# Mutating a nanobody against a YjgF-like protein

The target is a YjgF-like protein from leotiomyceta.

Target sequence: MSYSGRQVFNPESLPSLHPSYSHISSTPLQPTSKLITIAGQVALDAATNTIPSSFGDQVELALANVKTCLDAAGAKITDIINVRQYIVNITEHDYATRVALYGKFMDGHKPPNTLVGVQGLAKKEFLFEIEVMAVLSS

Starting nanobody, numbered sequentially along the chain: QVKLEESGGGLVQAGGSLRLSCAASGSTSSIFIMGWFRQAPGKEREFVADIDLDGDLTYYADSVKGRFTIYRDNYKNTVYLQMNSLKPEDTAVYYCNAVKSEDYEIYWGQGTQVTVSS

All structures and effects on binding here are computed rather than measured, so they may be mistaken.

## 1. S101->D

The first variant, S101->D in the binder's CDR3, ranks worse than the starting design, which remains the current lead. Serine and aspartate both rest against target P19, so the contacts don't explain the drop. One possibility is that a carboxylate is costly to hold beside a nonpolar proline ring.

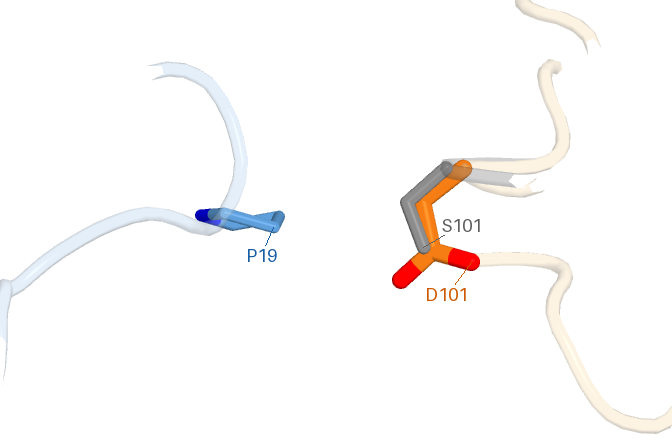
S101->D beside target P19, with the old side chain in gray, the new one in orange and the target in blue. In every panel, a dashed line is a polar contact in that particular model; a bond that most other predictions lack is treated as absent in the text.

## 2. D54->I

D54->I in CDR2 ranks better and becomes the current lead. The aspartate only grazes target L17 and P19, whereas isoleucine settles against H18 and P19 in the same loop. Binder D50 also picks up a contact with target A96. The histidine and proline rings probably make better partners for a branched hydrocarbon than for a short, charged side chain.

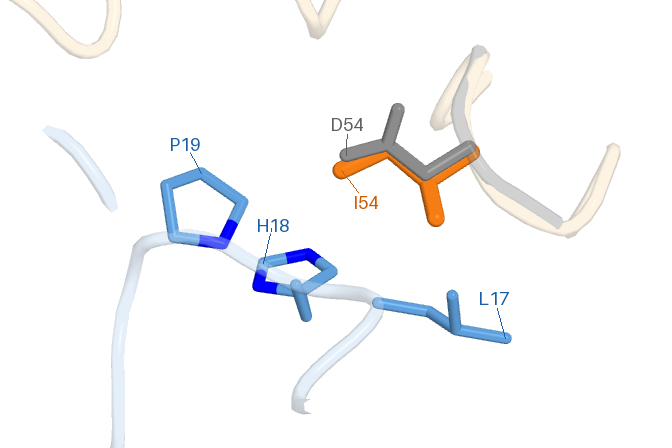
D54->I with target L17, H18 and P19.

## 3. N97->W

With N97->W in CDR3, the design ranks far worse than the current lead. Tryptophan makes real contact with target A96, which asparagine scarcely reaches, but binder V99 loses its own hold on A96. Binder I106 also leaves target T97, and binder F47 leaves target E92. The bulky indole seems to make room for itself at the expense of the surrounding fit.

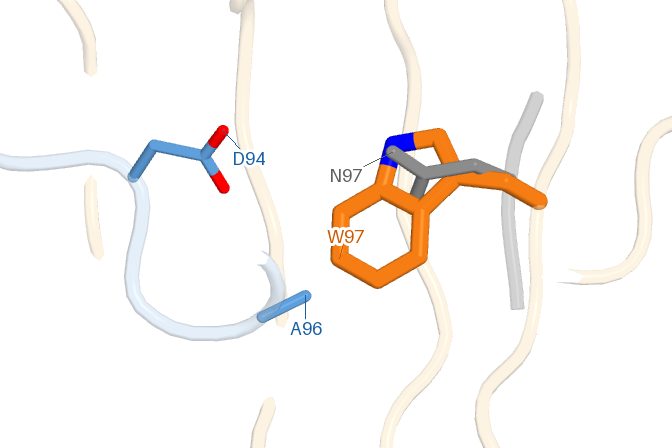
N97->W near target D94 and A96.

## 4. V99->K

The CDR3 mutation V99->K ranks far worse. The binder's valine lies against A96 and A100 on the target helix, and with lysine the nanobody can no longer be placed with confidence. A likely reason is that these alanines offer a close, nonpolar fit that poorly accommodates a longer side chain, especially a charged one.

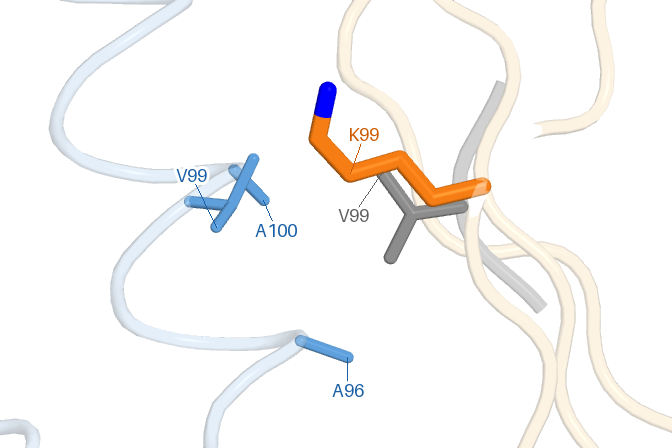
Binder V99->K facing the target's A96, V99 and A100.

## 5. F32->Y

F32->Y, in CDR1, ranks worse than the current lead. Phenylalanine bridges H18 and P19 of the target loop and V99 of the target helix. Tyrosine keeps the proline and valine but loses H18, while binder Y104 gains a contact with target K104. The added hydroxyl may shift the ring away from a useful position against the histidine.

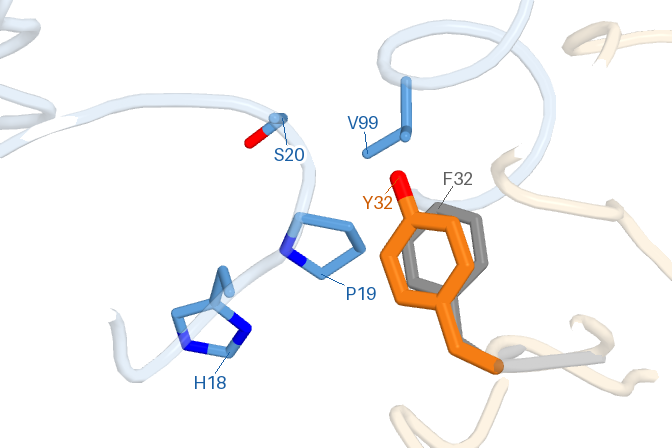
F32->Y among target H18, P19, S20 and V99.

## 6. Y59->L

The variant carrying Y59->L in CDR2 ranks far worse. Tyrosine lies across target T91 and Y95, but the leucine complex is too uncertain for its contacts to be read. Hydrophobicity alone appears insufficient here, perhaps because leucine lacks the reach and flat face of the ring.

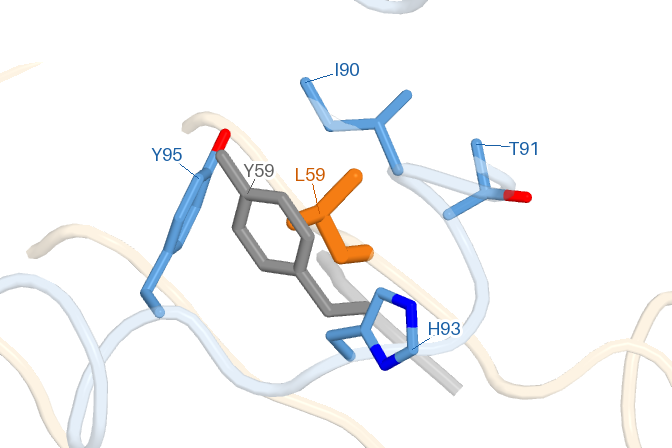
Y59->L with target I90, T91, H93 and Y95.

## 7. Y104->R

Y104->R in CDR3 ranks far worse than the current lead. The tyrosine covers target V99, A100 and G103, while arginine yields no reliable arrangement of the complex. Alanine and glycine leave a shallow patch on a helix, which plausibly suits an aromatic ring much better than a flexible, charged chain.

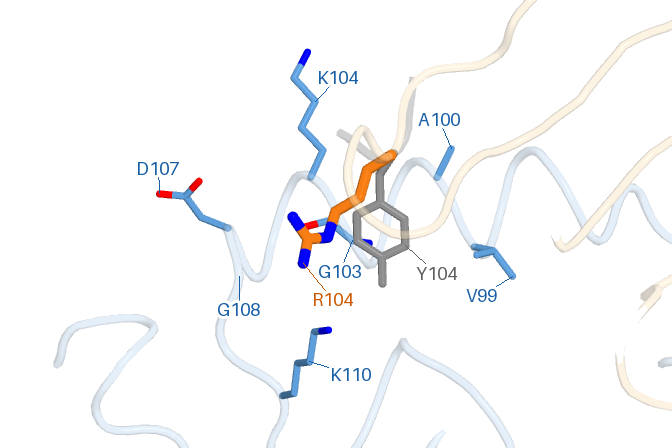
Binder Y104->R with target residues including V99, A100, G103 and K104.

## 8. D52->I

Introducing D52->I in CDR2 makes the design rank worse. Aspartate hydrogen-bonds to target H18 and Y95, and isoleucine touches both but cannot form those bonds. Although binder Y104 gains target S20, binder D50 loses its packing against target A96, binder I54 comes away from target P19, and the salt bridge from binder K65 to target E92 breaks. These scattered losses suggest that the aspartate's hydrogen bonds help position the whole binding face.

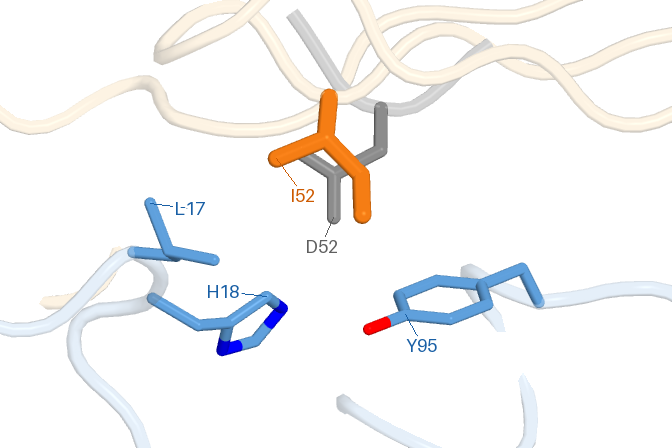
D52->I beside target L17, H18 and Y95.

## 9. Y104->W

Y104->W ranks better and joins D54->I in the current lead. Tyrosine contacts target V99, A100 and G103. Tryptophan gives up A100 in this model, but keeps the others and adds K104 on the target helix along with P19 and S20 on the loop. The gain probably comes from a broader aromatic surface that spans helix and loop, something arginine cannot supply despite its length.

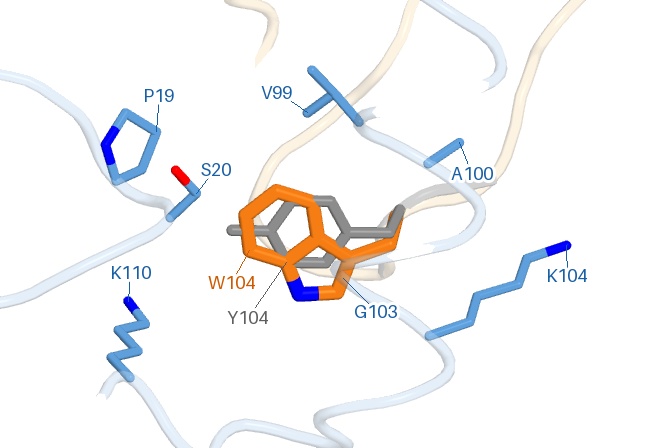
Binder Y104->W with target residues including P19, S20, V99, G103 and K104.

## 10. D50->E

D50->E in CDR2 ranks about the same, so the current lead keeps its aspartate. Either acid hydrogen-bonds to the backbone of target Y95 and A96, and either sits near the like charge of target D94. Glutamate trades packing against Y95 for packing against D94, and binder V99 loses target A100. The preserved backbone bonds may be why the extra length makes so little difference.

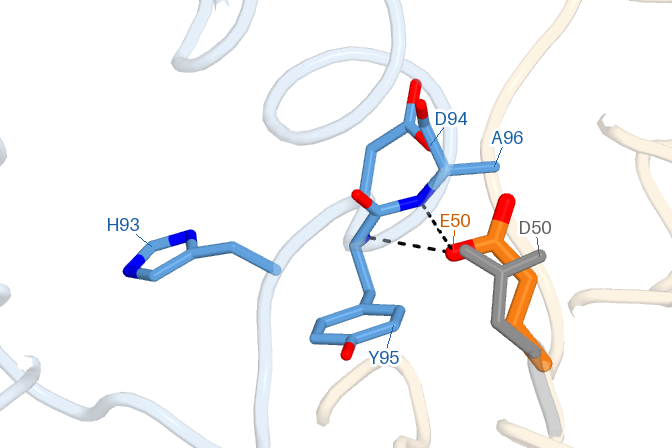
D50->E alongside target H93, D94, Y95 and A96.

## 11. I33->W

The CDR1 variant I33->W ranks far worse. Isoleucine touches target Y95, A96 and V99, and tryptophan retains only Y95 and A96. Binder F47 also separates from target H93 and D94, and binder D50 loses its hydrogen bond to the backbone of target Y95. The indole is probably too large for this site and pushes neighboring parts of the interface apart.

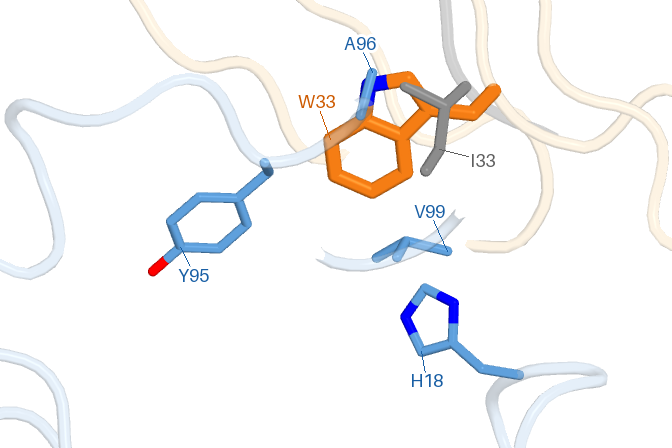
I33->W among target H18, Y95, A96 and V99.

## 12. V99->I

V99->I in the binder ranks far worse than the current lead. Both side chains contact target A96 and A100, so the contacts leave this large drop unexplained. Taken with the lysine variant, it suggests that there is little room here for anything longer than valine, even without a charge.

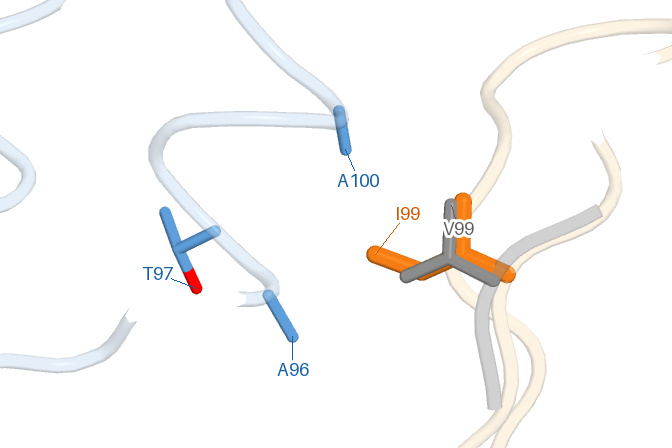
Binder V99->I opposite target A96, T97 and A100.

## 13. S101->G

With S101->G, the design ranks worse. Glycine only brushes target P19, where serine makes a fuller contact, and binder E105 loses its packing against target K104. Removing the side chain may also loosen CDR3. Since aspartate ranks worse too, this position seems to prefer a small, neutral side chain.

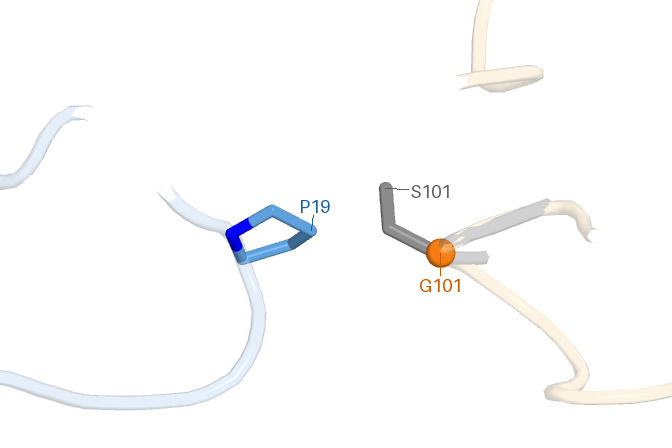
S101->G next to target P19.

## 14. F32->S

F32->S ranks worse than the current lead. Of phenylalanine's contacts with target H18, P19 and V99, serine keeps just a glancing touch on H18. Binder W104 now reaches that histidine, but binder D52 loses its hydrogen bond to it. Both tyrosine and serine thus reduce this position's contact with H18, which suggests that the plain phenyl ring fits best of the three.

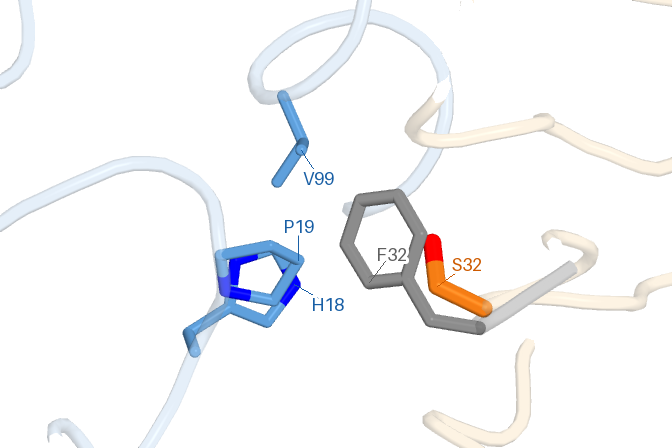
F32->S with target H18, P19 and V99.

## 15. Y59->V

The mutation Y59->V ranks worse. Valine still meets target T91 but falls short of Y95, which tyrosine also covers. Together with the leucine variant, this points to a preference for an aromatic ring, although the contacts don't reveal why valine costs less than leucine.

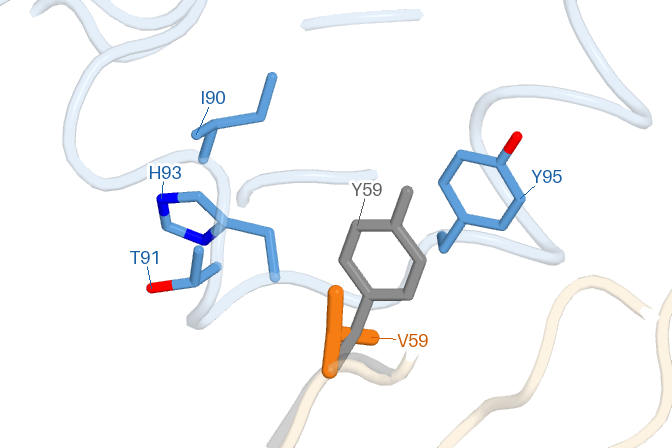
Y59->V near target I90, T91, H93 and Y95.

## 16. I33->V

I33->V ranks better and is added to the current lead. Valine keeps isoleucine's contacts with target Y95 and A96 and drops the one with target V99, so no new contact accounts for the gain. Given the large penalty for tryptophan, a reasonable inference is that the site is tight and a smaller side chain lets the surfaces meet with less strain.

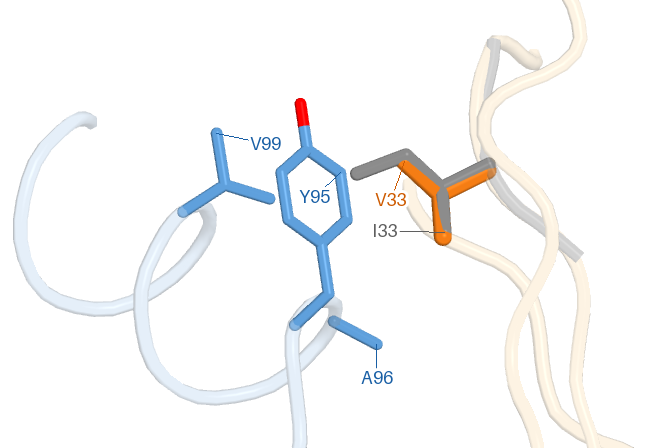
I33->V facing target Y95, A96 and V99.

## The final design

The best design overall combines I33->V, D54->I and Y104->W. It ranks far better than the start, and its interface is predicted with confidence. In this model binder W104 still spans loop and helix, though it now touches target A100 in place of target V99.

Final sequence: QVKLEESGGGLVQAGGSLRLSCAASGSTSSIFVMGWFRQAPGKEREFVADIDLIGDLTYYADSVKGRFTIYRDNYKNTVYLQMNSLKPEDTAVYYCNAVKSEDWEIYWGQGTQVTVSS

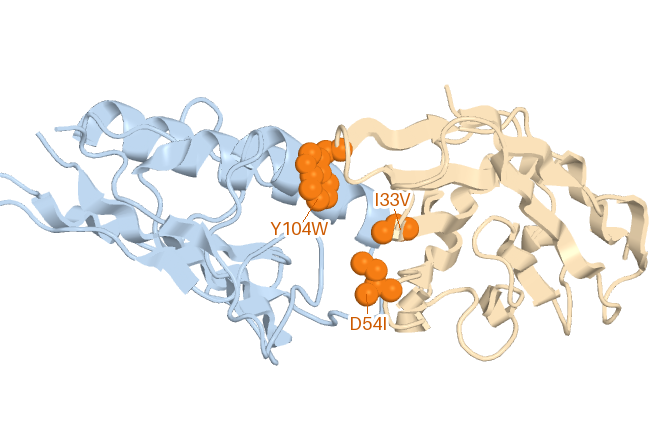
The whole final complex, with the target in pale blue, the binder in pale orange and the side chains from I33->V, D54->I and Y104->W as orange spheres.

## What this target wants from a binder

The predictions favor a binder that covers both the target's H18 to S20 loop and its stretch from T91 to K104, using rings where there is surface to span. Binder F32 and W104 bridge the two regions, and binder Y59 lies across target T91 and Y95. Against the loop, hydrophobic I54 and small, neutral S101 are the preferred binder residues.

Facing target A96, the models favor compact side chains, with valine the best of those tried at binder positions 33 and 99. They also favor keeping hydrogen-bonding groups: binder D52 for target H18 and Y95, and either acid at binder position 50 for the backbone of target Y95 and A96. Salt bridges from binder K65 and E105 to target E92 and K104, respectively, and framework packing around target D94 add to the modelled interface, though no variant tests them directly.

The predictions argue against tryptophan at binder positions 33 and 97, longer side chains at 99, aliphatic replacements at 59, hydroxyl-bearing ones at 32, and the charged residues tried at 101 and 104. Added hydrophobicity is favored only in the appropriate setting: the same aspartate-to-isoleucine mutation ranks better at 54, where the acid is hardly engaged, and worse at 52, where it makes hydrogen bonds.